# Side-chain substitutions in a minibinder against a bifunctional RNase H/acid phosphatase

The starting design was an 89-residue minibinder that rested two helices and their connecting loop against the bifunctional RNase H/acid phosphatase from the Microgenomates group.

Target sequence: MSTLTIHTDGGSRGNPGPAACAAVFLNPDREVVYSTSRYLGHTTNNEAEYRGVILALETILADLNKYSEFSSLQFVLDSELVVFQLTGRYKIKNTNLQQLATTTHQLIRQINKPTSFTHVKRHLNTLPDELLNQELDRH

Starting binder sequence: QYTKEEKKEMADNTFEEFIEFAKDADAEDAVDMFFSFLFDLLEDLDVTVDEDEIKEEYKEELVEIAKEYVESGDSADLKDLFNSIVDSV

In the binder's first helix, E17 paired with target R122, F21 lay against target E49 and S79, and D24 hydrogen-bonded to target N46 and N94. The loop and the beginning of the second helix met target Y90 and K91, while acidic residues farther along gathered around target K121.

All structures were modelled, and every effect on binding was computed from them rather than measured. Each step was applied to and compared with the current lead, initially the starting design.

## Acidic side chains along both helices

Step 1, E17D+M33N, had a strongly negative predicted effect. Binder E17 had formed a salt bridge with target R122, and binder M33 had rested on target L81 and Y90. The variant could not be placed reliably. Aspartate has less reach than glutamate, and asparagine is a poor substitute for methionine's nonpolar surface, so either substitution could have been responsible.

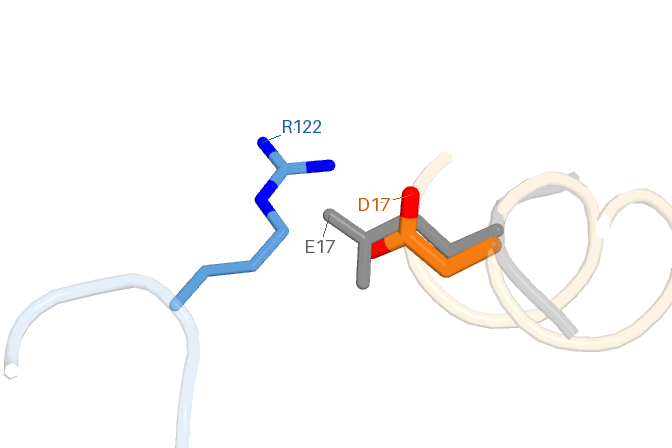
E17D near target R122, superimposed on the earlier pose, with the old side chain in gray, the new one in orange and the target residue in blue. Dashes in these pictures mark polar contacts in a single prediction; the text follows the consensus of the predictions, so the two can differ.

In step 2, D24A, predicted affinity fell sharply. The binder's aspartate had hydrogen-bonded to target N46 and N94 while lying against N46 and L97. Alanine has no side-chain acceptors, and no dependable binding mode remained, suggesting that these hydrogen bonds helped anchor the first helix.

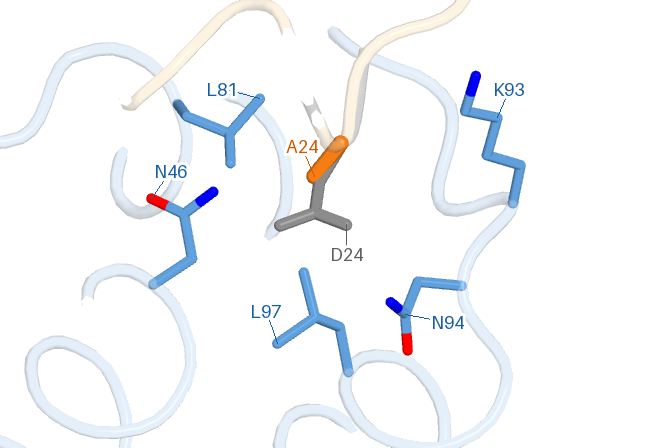
D24A, superimposed on the earlier pose, among target N46, N94 and L97.

Step 3, D29S+D32N+F37Y, greatly underperformed in silico. Binder D29 had bonded to the backbone of target K91, binder D32 had engaged target R89 and Y90, and binder F37 had only grazed target E80. Neutralizing position 32 might have eased repulsion from that same glutamate, but the variant's placement was uncertain and the individual effects could not be separated.

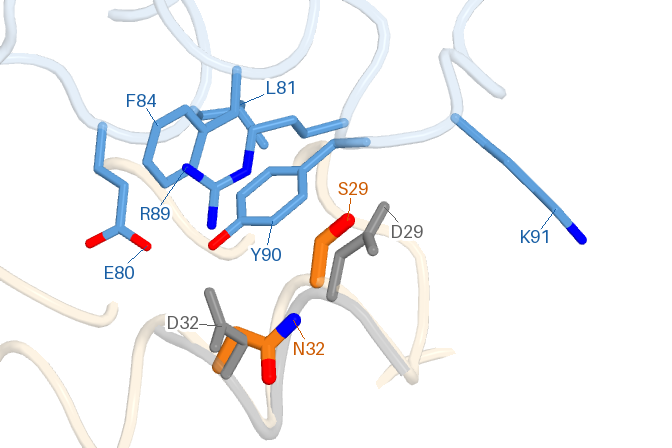
D29S and D32N beside target E80, R89, Y90 and K91.

D24W, in step 4, was predicted to impair binding severely. The complex was again poorly defined. Since both a small side chain and a bulky one fared badly, the site between target N46 and N94 probably called for the compact hydrogen-bonding group that aspartate supplied.

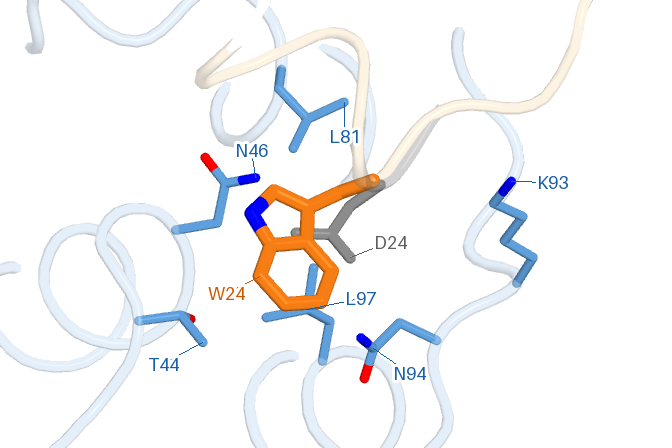
D24W, overlaid on the earlier pose, near target T44, N46, N94 and L97.

## Binder position 21 and the surrounding interface

Predicted affinity dropped steeply with F21L+D26Q+D44Y in step 5. These substitutions removed the aromatic ring lying against target E49 and S79, along with carboxylates that had paired with target K91 and K121. No trustworthy arrangement emerged to show which loss mattered.

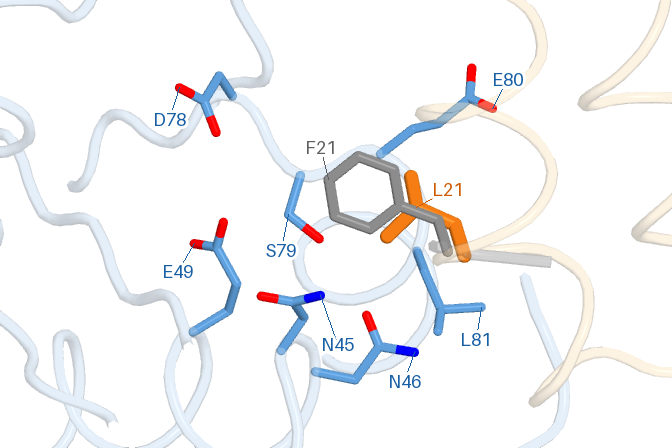
F21L amid target N46, E49, D78, S79 and L81.

The predicted effect of step 6, D29N, was strongly negative. Binder D29 had leaned on target Y90 and hydrogen-bonded to the backbone of target K91, whereas the variant found no well-defined position. Asparagine keeps roughly the same shape without the charge, so this site appeared sensitive to small changes, although the contacts did not establish why.

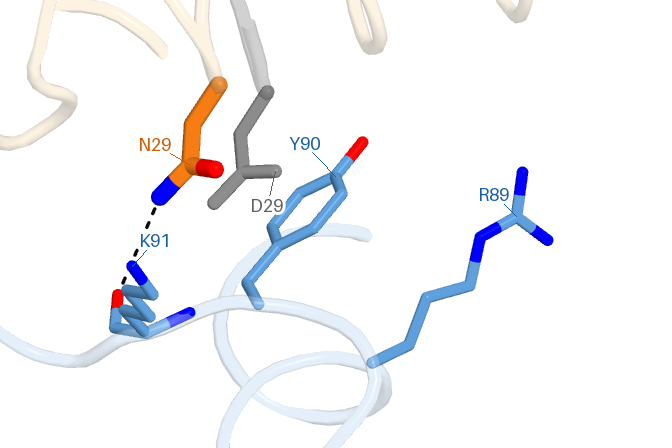
D29N next to target R89, Y90 and K91.

Step 7, F21N, outperformed the starting design in silico and became the current lead. Phenylalanine had pressed against target E49 and S79, with a backbone hydrogen bond to target N46. Asparagine instead touched target L81 and hydrogen-bonded to its backbone. This largely polar patch probably suited a hydrogen-bonding side chain better than a nonpolar ring, which displaces water without replacing its bonds.

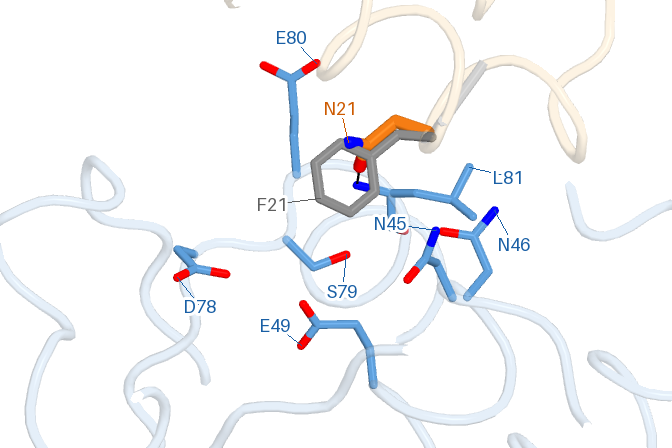
F21N amid target N46, E49, S79 and L81.

With E17G+D40Q in step 8, predicted affinity fell far below that of the current lead. Binder E17 had paired with target R122, and binder D40 had lain against target K121. The variant's orientation was unresolved. Removing two negative charges beside this basic loop was a plausible cause, and glycine may also have loosened the first helix.

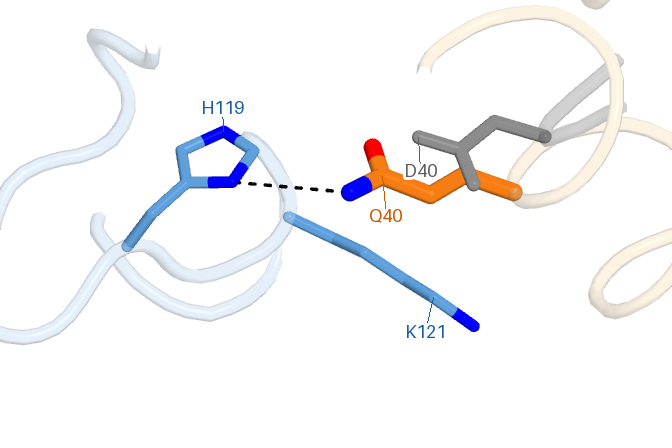
D40Q near target H119 and K121.

Step 9, D24E+D29Y+E43D, was predicted to impair binding greatly. In the current lead, binder D29 had also formed a salt bridge with target K91, which tyrosine could not reproduce. The other substitutions kept their charge but altered their reach, toward target N46 and N94 from position 24 and toward target K121 from position 43. Without a credible model of the complex, none could be singled out.

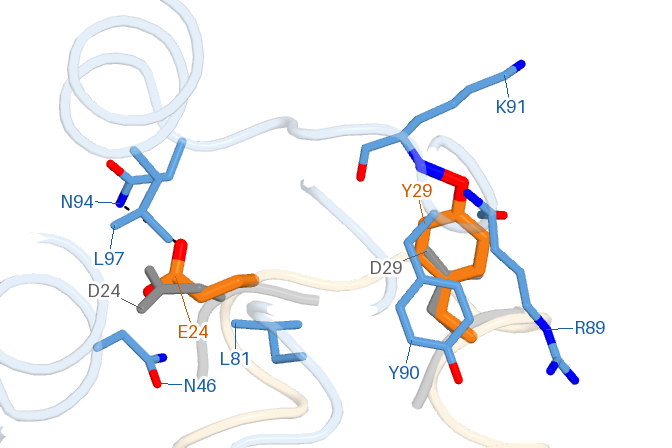
D24E and D29Y with target N46, Y90, K91 and N94.

D24I+A25Q+M33E underperformed by a wide margin in silico in step 10. Isoleucine could not supply the hydrogen bonds of binder D24, and glutamate put a charge where binder M33 had covered target L81 and Y90. Binder A25 had bonded to target K93 through its backbone, as glutamine could in principle, but the variant's geometry was too uncertain to tell.

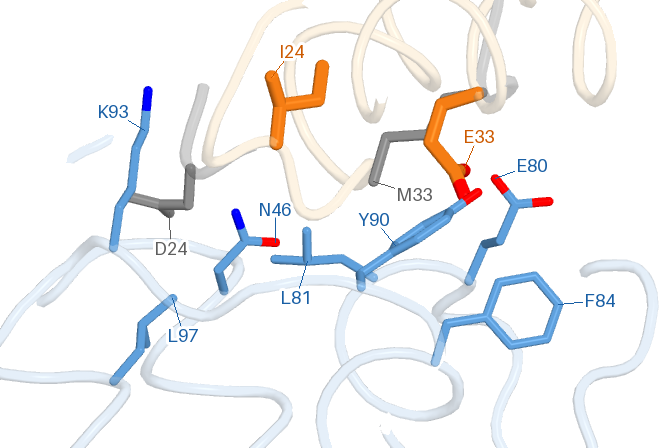
D24I and M33E, overlaid on the earlier pose, with target N46, L81, Y90 and L97.

Step 11, A25P+S36A+E43L, had a large negative predicted effect. Alanine lacked the hydroxyl that had bonded to target E80, and leucine lacked the charge that had paired with target K121. Proline, which restricts the backbone and has no amide hydrogen, may have disturbed the loop's bond to target K93. The variant had no reliable placement, so all three explanations remained open.

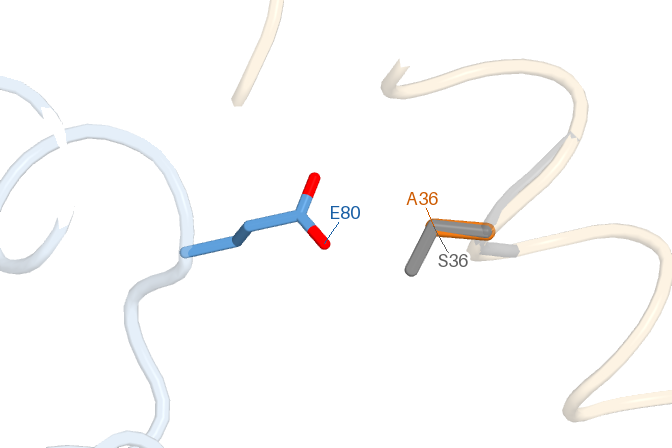
S36A, superimposed on the earlier pose, opposite target E80.

Predicted affinity rose with E20N+N21R in step 12, and both substitutions were carried forward. Binder N20 kept a backbone hydrogen bond to target N46 and added packing and a hydrogen bond with target N15. Binder R21 gave up the contacts with target L81 but formed salt bridges with target D78 and E80, hydrogen-bonded to D78 and N46, and lay against S79.

Elsewhere, binder D24 shifted its packing from target N46 to N94, and binder D44 lost its salt bridge with target K121. A long, positive side chain plausibly complemented the acidic patch, although the contribution of arginine was not isolated from that of E20N.

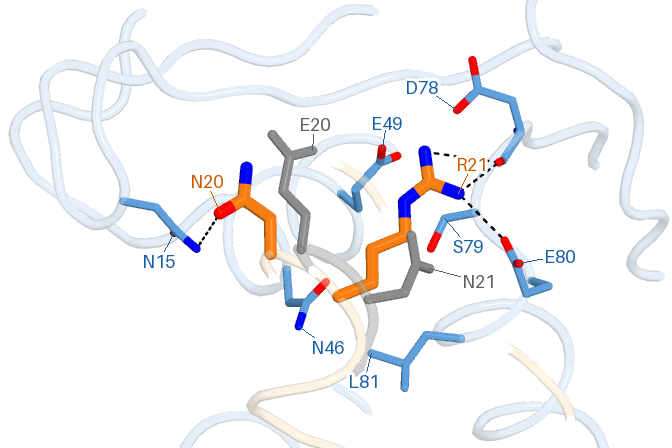
E20N and N21R with target N15, N46, D78, S79 and E80.

## The flanks of the interface

Step 13, E17K, was predicted to impair binding severely. The lysine still touched target R122, but the former salt bridge gave way to two positive charges in close proximity. Repulsion in place of attraction was the likely cause. The earlier variants carrying aspartate or glycine here were also consistent with a preference for glutamate.

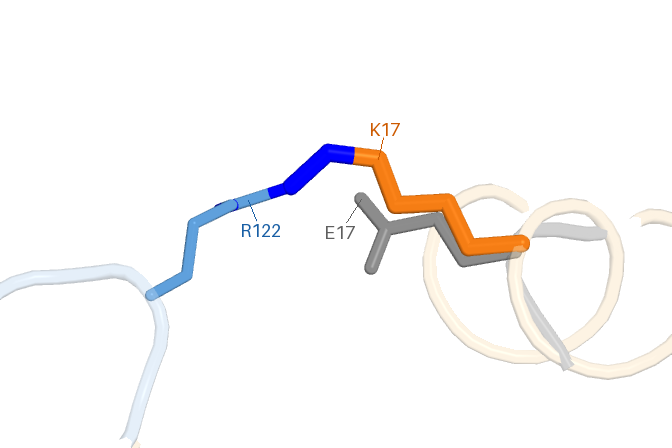
E17K beside target R122.

N13D, in step 14, left predicted affinity essentially unchanged and was not retained. Neither side chain made a persistent contact with the target, which probably explained the indifference. Binder N20 gained a backbone hydrogen bond to target N15 without evident benefit.

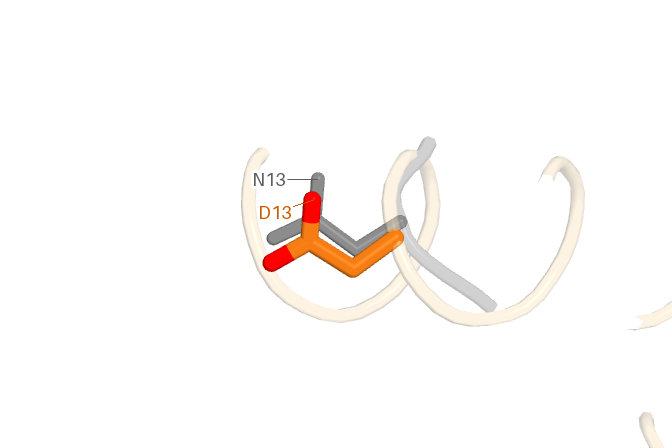
N13D, with no target residue close enough to be drawn.

In step 15, E43R greatly underperformed the current lead in silico. Glutamate had formed a salt bridge with target K121, whereas arginine made no lasting contact with the target. Together with the variants carrying aspartate or leucine here, this suggested that negative charge, and perhaps glutamate's length, mattered.

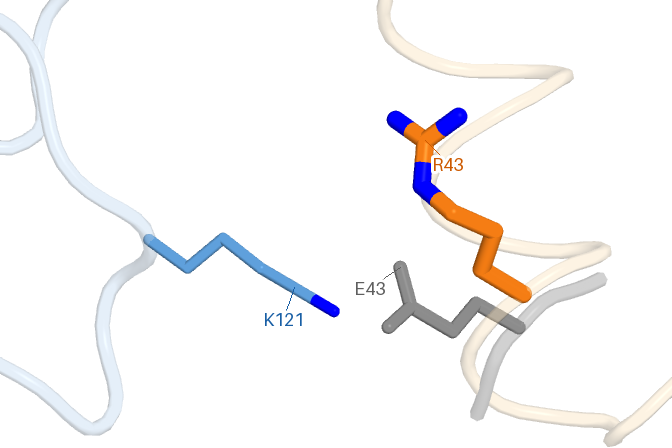
E43R near target K121.

Step 16, K23Q+D29Q+D32N, had a positive predicted effect and became the current lead. Binder K23 had only brushed target N15, whereas glutamine hydrogen-bonded to it. Binder Q29 preserved the contacts with target Y90 and the K91 backbone. Binder N32 kept a hydrogen bond to target Y90 but lost the packing against it and the salt bridge with target R89.

Binder N20 also moved its backbone hydrogen bond from target N46 to N15 and came to rest on target N45. Salt bridges from binder R21 to target E80 and from binder D26 to target K91 disappeared. The added bonding around target N15 may have outweighed these losses, but no substitution was tested alone. Given steps 3 and 6, the result suggested that charge at binder positions 29 and 32 was dispensable in some settings. Glutamine's extra length or the changed neighbors might have explained the contrast with D29N.

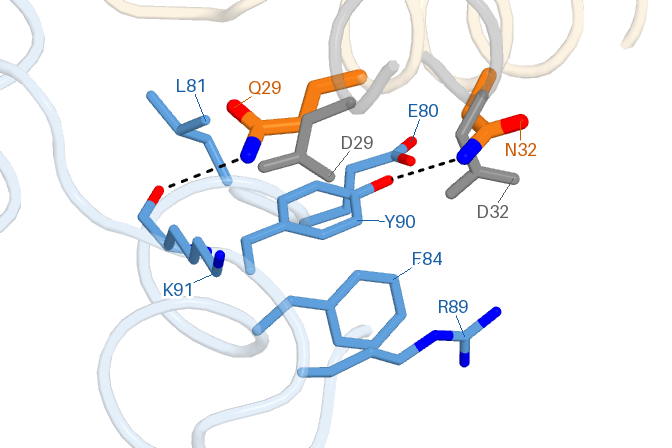
D29Q and D32N beside target E80, R89, Y90 and K91.

## The interface as a whole

The best design came from step 16 and differed from the start by E20N+F21R+K23Q+D29Q+D32N. It far outperformed the starting design in silico, and its interface was modelled with confidence.

Final binder sequence: QYTKEEKKEMADNTFEEFINRAQDADAEQAVNMFFSFLFDLLEDLDVTVDEDEIKEEYKEELVEIAKEYVESGDSADLKDLFNSIVDSV

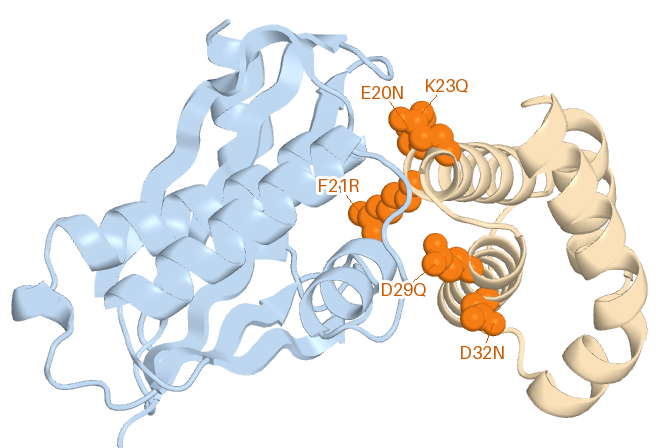
The whole final complex, with the target in pale blue, the binder in pale orange and side chains that differ from the start as orange spheres.

The predictions favored a largely polar binder matched to the target's local charges. In the first helix, this meant arginine at position 21, ultimately paired with target E49 and D78, aspartate at 24 for target N46 and N94, and neutral amides at 20 and 23 for target N15. Glutamates at binder positions 17 and 43 suited target R122 and K121. Support for the remaining choices came only from combined substitutions: Q29 and N32 against target Y90, A25 beside target K93, M33 on target E80 and L81, and S36 bonded to target E80.

The predictions argued most directly against replacing binder D24, placing positive charge at 17 or 43, and introducing D29N alone. They favored reserving positive charge for the acidic patch around target D78, while keeping acids opposite the target's basic K121 and R122.